# Mutating a minibinder against the putative HNH nuclease YajD

The target was the putative HNH nuclease YajD from Bacillota.

Target sequence: MARHPEVYKNKQWEPARQFVIIRANGLCEECHAKGIIKPGKEVDHIIELTDANKHDWNIAYNPENLQYLCTDCHNHKSGRSTGLQDFLIPPISQEGS

Starting binder sequence: SSTRSEKIKKLIKIMEEFAEAAENSKDDKLDESPKNFIRSAARELRRHGISFEVIAKVFKKILKSISK

Modelled complex:
């Protein structure tokens, strides 16, 4: 469930997404920079999309503003670290409701 | 092996698809956005050892399709 769903529906998204995955060789780019081999899972915006910037292709579809991340790296960057989410912001209540 | 050749073909196709999407968008930032994407893709091709001559041919084709 993505914020700004129109960005991901535009024809520019899939080519930009595929480029980033190919650039990453299927691996999480943050883990790979540390010498760790771990599969990526999601293409993430380095500068977050906002209502003001989502129509700027240098933000939305620029490979330099995109990265391929594993779940752990994605969660750490986009929504707080996993520890912070576990501690300060409850996760989605599949674990302990 | 053939994985490298397939990756090159996908990168070229992706650059062409991006240029086509830019043409259809009518966004006034089209001139800058396709060039940034092409630059990033060219850098990636160079990291995979693709000759400058091949990159220049792809670059020229895409710039013609964008049409300034």
């Amino acid at each position: 469930m993505a914020r700004h769903p129109e960005v991901y529906k535009n024809k520019q998204w899939e080519p930009a997404r595929q480029f980033v995955i190919i650039r990453a060789n299927g691996l999480c780019e943050e883990c790979h920079a540390k010498g760790i081999i771990k599969p990526g899972k999601e293409v993430d915006h380095i500068i977050e999309l906002t209502d003001a910037n989502k129509h700027d292709w240098n933000i939305a579809y620029n490979p330099e503003n995109l990265q391929y991340l594993c779940t752990d790296c994605h969660n750490h960057k986009s929504g707080r670290s996993t520890g912070l989410q576990d501690f300060l912001i409850p996760p989605i209540s599949q674990e302990g409701s | 092996s053939s994985t490298r050749s397939e990756k090159i073909k996908k990168l070229i196709k992706i650059m062409e698809e991006f240029a086509e999407a830019a043409e259809n968008s009518k966004d006034d930032k089209l001139d800058e956005s396709p060039k940034n994407f092409i630059r990033s893709a060219a850098r990636e091709l160079r990291r995979h050892g693709i000759s400058f001559e091949v990159i220049a041919k792809v670059f020229k084709k895409i710039l013609k399709s964008i049409s300034k």

All structures and outcomes described here were computed predictions, and none was confirmed by experiment.

## 1. F18L, D27A and A41L

In the presence of F18L, D27A and A41L, predicted binding appeared diminished relative to the starting design, which remained the template. The mutations lay in the binder's first helix, the following loop and the second helix, respectively. Neither design could be placed reliably on the target, so contacts could not explain the loss.

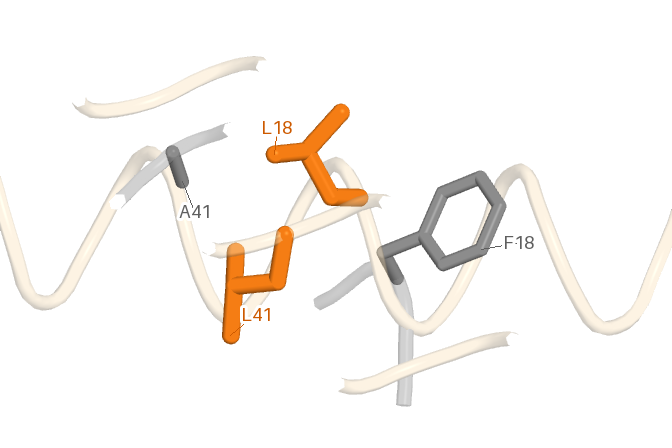
Binder mutations F18L and A41L, with the old binder overlaid on the new pose, old side chains gray and new ones orange; target residues, elsewhere blue, are too distant to appear. The close-ups each come from a single predicted structure, whose polar contacts are dashed; some don't hold up in repeat predictions, and the text doesn't count them.

## 2. A22L, D27E and K29L

Where A22L, D27E and K29L were made, the binder's computed affinity slipped. This variant enlarged a side chain in the first helix and, in the loop, lengthened an acid and removed a positive charge. Its position on the target stayed uncertain, and no single mutation could be blamed.

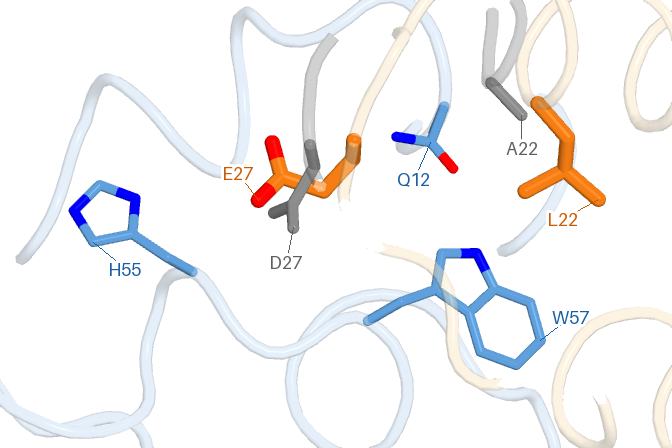
Binder mutations A22L and D27E with target Q12, H55 and W57.

## 3. S40L

With S40L, the modelled association with the target seemed to deteriorate. A small polar residue in the second helix became large and hydrophobic. The position may have had little room, but there was no dependable pose against which to check that idea.

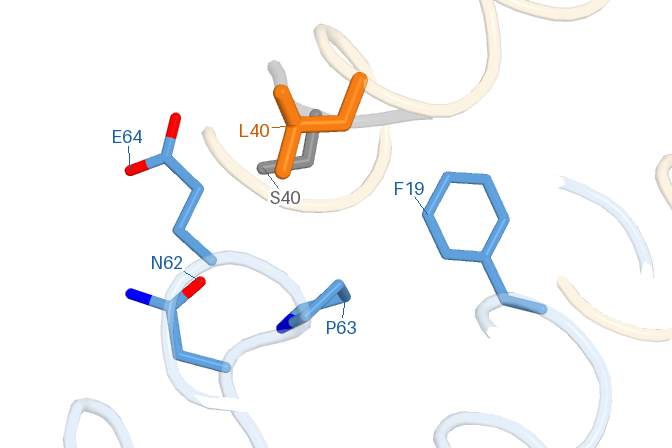
Binder mutation S40L with target F19, N62, P63 and E64.

## 4. S33V

In the presence of S33V, binding was predicted to weaken. Serine can hydrogen-bond to nearby backbone in a loop, whereas valine's branched side chain cannot. Whether that mattered in this loop was unclear, since the binding mode remained unresolved.

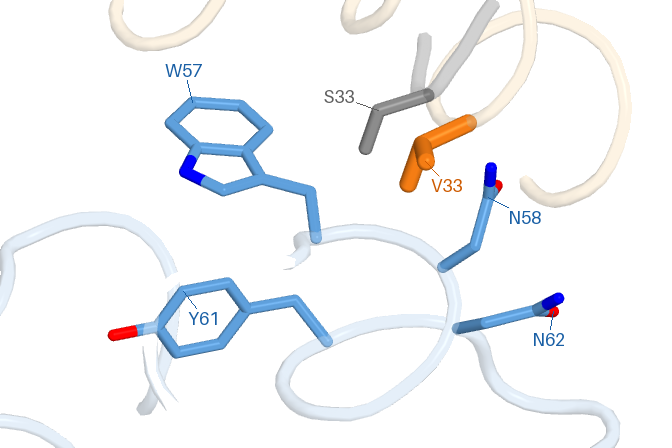
Binder mutation S33V with target W57, N58, Y61 and N62.

## 5. S25E, S33V and S40L

Where S25E, S33V and S40L were combined, expected affinity fell. Adding a negative charge to the loop thus failed to rescue two mutations that had each been unfavorable alone. Again, there were no trustworthy contacts to interpret.

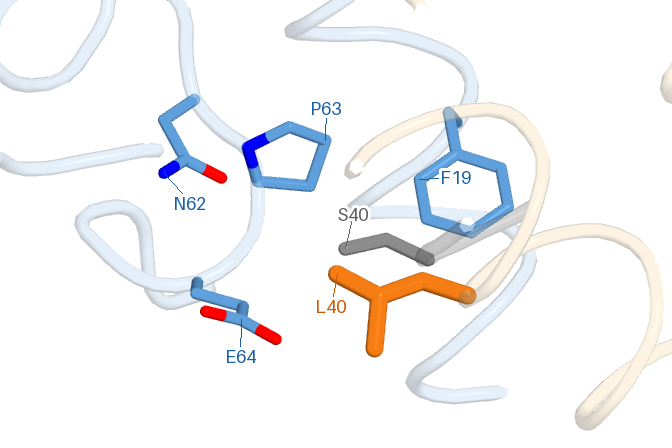
Binder mutation S40L in the combined variant, with target F19, N62, P63 and E64.

## 6. K7R, F18Y and K29T

With K7R, F18Y and K29T, the predicted association seemed to worsen. The first helix kept its charge and gained a hydroxyl on an aromatic ring, while the loop lost a lysine. The binder found no well-defined placement, leaving the cause open.

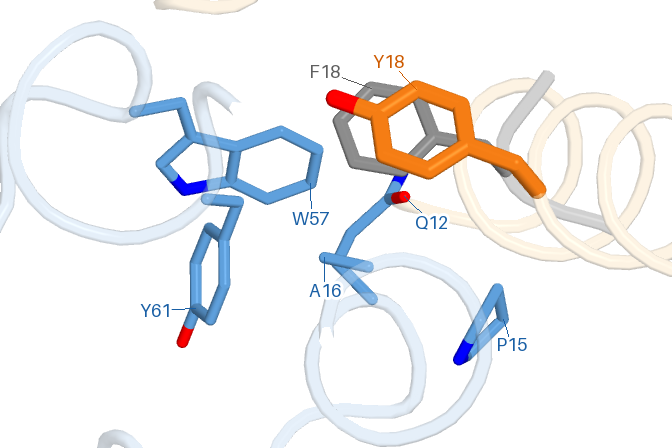
Binder mutation F18Y with target Q12, P15, A16, W57 and Y61.

## 7. L30P

In the presence of L30P, computed binding appeared essentially unaffected. Proline restricts the backbone and can stiffen a loop, but here it brought neither a clear benefit nor a reliable pose. The template was unchanged.

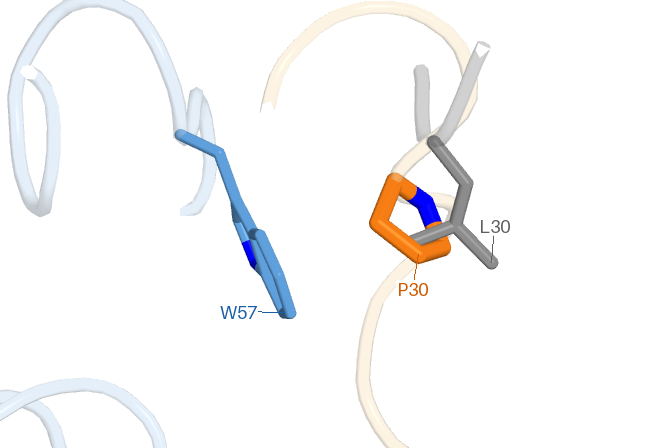
Binder mutation L30P with target W57.

## 8. F18L

Where F18L was made alone, modelled affinity declined. Leucine kept this first-helix position hydrophobic but lacked phenylalanine's broad, flat ring. Every variant that replaced binder F18 had fared worse, suggesting a preference for phenylalanine, although the poses were too uncertain to show why.

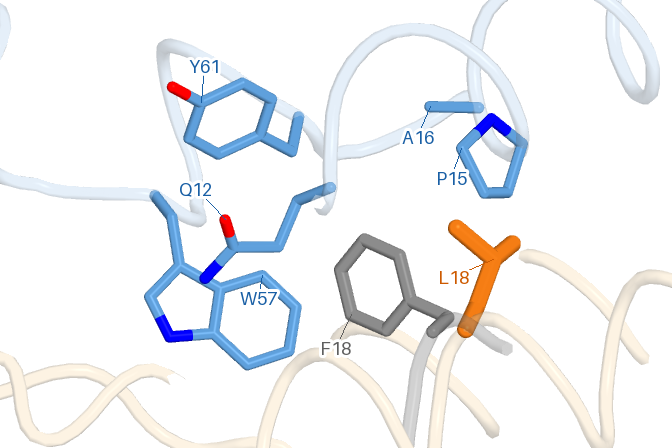
Binder mutation F18L with target Q12, P15, A16, W57 and Y61.

## 9. A22R

With A22R, association was predicted to deteriorate. A methyl group in the first helix gave way to a long, charged side chain. Together with the variant containing A22L, this hinted that bulk was unwelcome here, though no reliable contacts supported the inference.

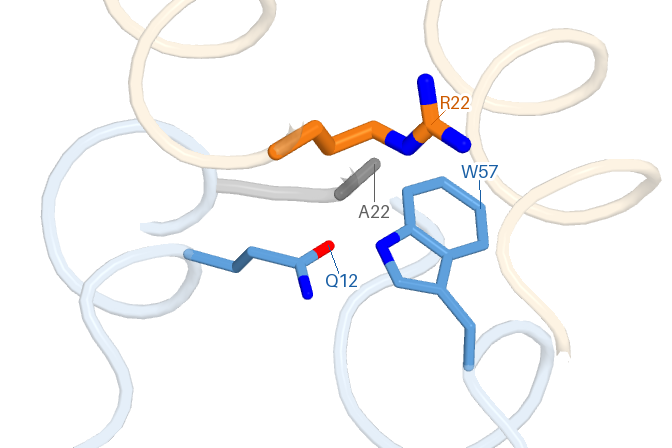
Binder mutation A22R with target Q12 and W57.

## 10. A41V

In the presence of A41V, predicted binding appeared enhanced. Unlike the starting design, this variant took up a well-defined pose, with V41 of its second helix resting against target F19. Valine's two additional methyl groups plausibly supplied hydrophobic surface that suited the aromatic ring. A41V was carried forward in the new template.

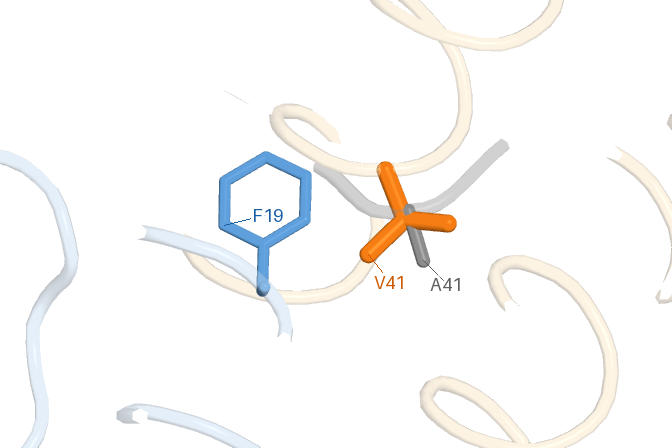
Binder mutation A41V with target F19.

## 11. E23M, L30P and S33V

Where E23M, L30P and S33V were added, computed affinity climbed sharply. In the binder's loop, L30 had made no consistent contact, whereas P30 packed against target W57. Binder S33 had touched that tryptophan, but V33 had no stable partner on the target. Position 23, in the first helix, had none before or after.

Elsewhere, binder D28 gained a hydrogen bond and packing with target H55, and binder F18 reached target A16. Binder S25 and F37 lost their packing against target W57 and P15, respectively, and the salt bridge from binder R43 to target E64 disappeared.

Proline rings sit well against tryptophan, so a better-seated loop was a plausible explanation. Yet on the starting design L30P had been neutral and S33V harmful, so no one mutation could take the credit. All three joined A41V in the template.

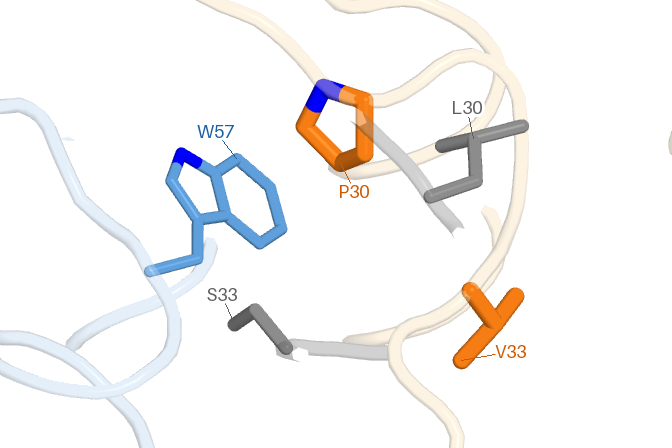
Binder mutations L30P and S33V with target W57, the old binder overlaid on the new pose.

## 12. K10L, I14L and N36T

With K10L, I14L and N36T, the modelled association seemed to deteriorate greatly. Both first-helix leucines kept their predecessors' partners: target I22 for position 10, and target P15, Q18 and F19 for position 14. In the second helix, N36 had hydrogen-bonded to target N58 and packed against N62, whereas T36 only grazed those residues and P63.

Threonine probably could not reproduce the reach of asparagine's amide, although that mutation was not tested alone. Binder D28 and P34 also lost their packing against target H55 and W57, respectively, while binder R43 regained its salt bridge to target E64.

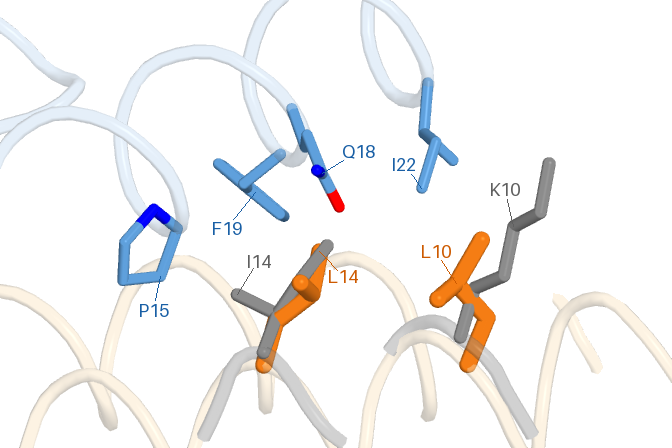
Binder mutations I14L and K10L with target P15, Q18, F19 and I22.

## 13. S25E, R47K and K64R

In the presence of S25E, R47K and K64R, predicted binding appeared much diminished. Binder loop residue S25 had only brushed target W57, while the longer E25 lay against both Q12 and W57. Binder positions 47 and 64, in the second and third helices, made no lasting target contact in either form.

Binder F18 lost target A16 and W57, and binder D28 lost its hydrogen bond to target H55. The glutamate may have disturbed these contacts, though its effect was not isolated. Renewed contacts from binder F37 to target P15 and from binder R43 to target E64 did not compensate.

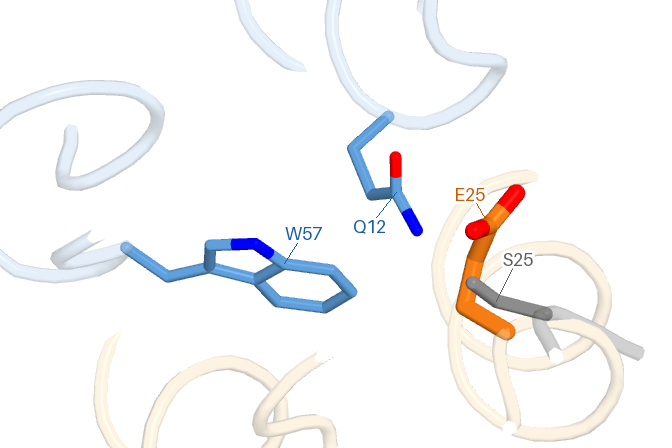
Binder mutation S25E with target Q12 and W57, the old binder overlaid on the new pose.

## 14. S40L

Where S40L was made in the current template, expected affinity dropped steeply. Binder S40 had nestled against target F19 and P63, and with leucine the binder no longer had a dependable pose. Those nonpolar neighbors probably left too little space for a larger residue, consistent with both earlier variants containing S40L.

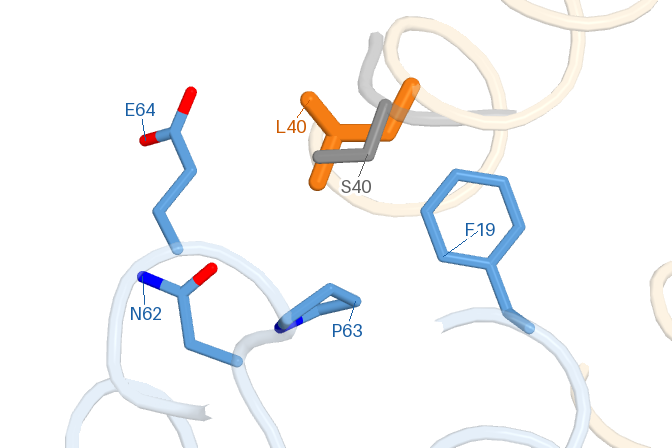
Binder mutation S40L with target F19, N62, P63 and E64.

## 15. V41T

With V41T, the computed association weakened severely. Binder V41 had packed against target F19, but the threonine variant could not be placed with confidence. Threonine resembles valine in shape but replaces a methyl with a hydroxyl, suggesting that this contact needed a nonpolar surface. Size probably mattered too, since alanine had been inferior and leucine had appeared in an unfavorable combination.

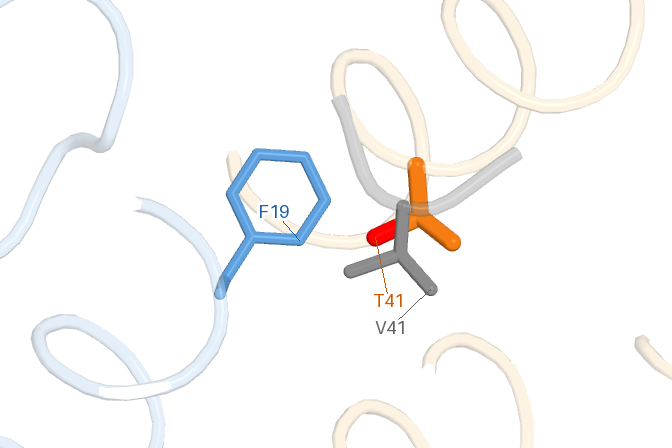
Binder mutation V41T with target F19.

## 16. I14L

In the presence of I14L alone, modelled binding appeared diminished. Leucine touched the same target residues as isoleucine, P15, Q18 and F19, but binder F18 lost target A16, and binder D28 lost both its hydrogen bond and its packing with target H55.

Meanwhile, binder K10 gained a hydrogen bond to target Q18, and binder F37 and R43 again met target P15 and E64, respectively. Moving the side chain's branch point may have shifted the whole binder, exchanging useful contacts for less valuable ones.

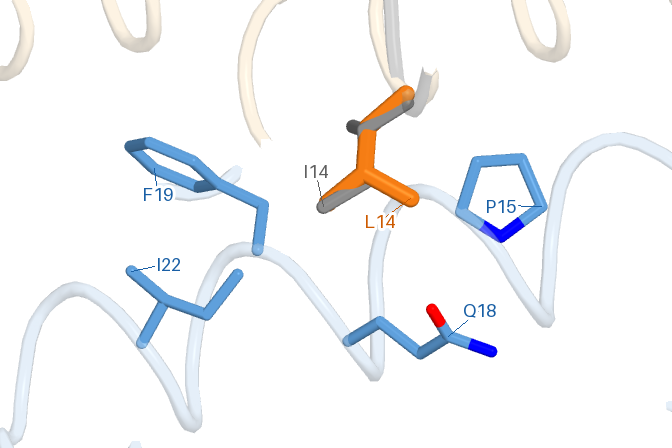
Binder mutation I14L with target P15, Q18, F19 and I22.

## The final design and the target's preferences

Variant 11 was the best overall, carrying E23M, L30P, S33V and A41V. It had a confidently modelled interface and was predicted to bind far better than the starting design.

Final binder sequence: SSTRSEKIKKLIKIMEEFAEAAMNSKDDKPDEVPKNFIRSVARELRRHGISFEVIAKVFKKILKSISK

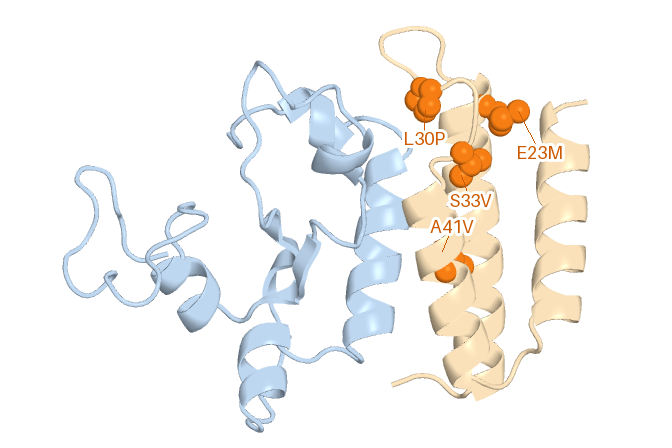
The final complex, with the target pale blue, the binder pale orange and side chains that differ from the start shown as orange spheres.

The predictions favored a binder that covered two aromatic target residues, F19 and W57. Target F19 was surrounded by binder L11, I14, F37, S40, V41 and E44. Here the preferred side chains were isoleucine at 14, a small residue at 40 and compact, nonpolar valine at 41. Target W57 was met by the binder's aromatic F18, small A22 and loop prolines P30 and P34. Polar side chains added hydrogen bonds from binder K7, D28 and N36 to target N25, H55 and N58, respectively.

The predictions argued against bulk at binder position 40, polarity at 41 and leucine at 14 and, on the starting design, against enlarging A22 or replacing F18. They also appeared to favor keeping binder D28 against target H55 over recovering the salt bridge to target E64, whose return accompanied weaker predicted binding each time.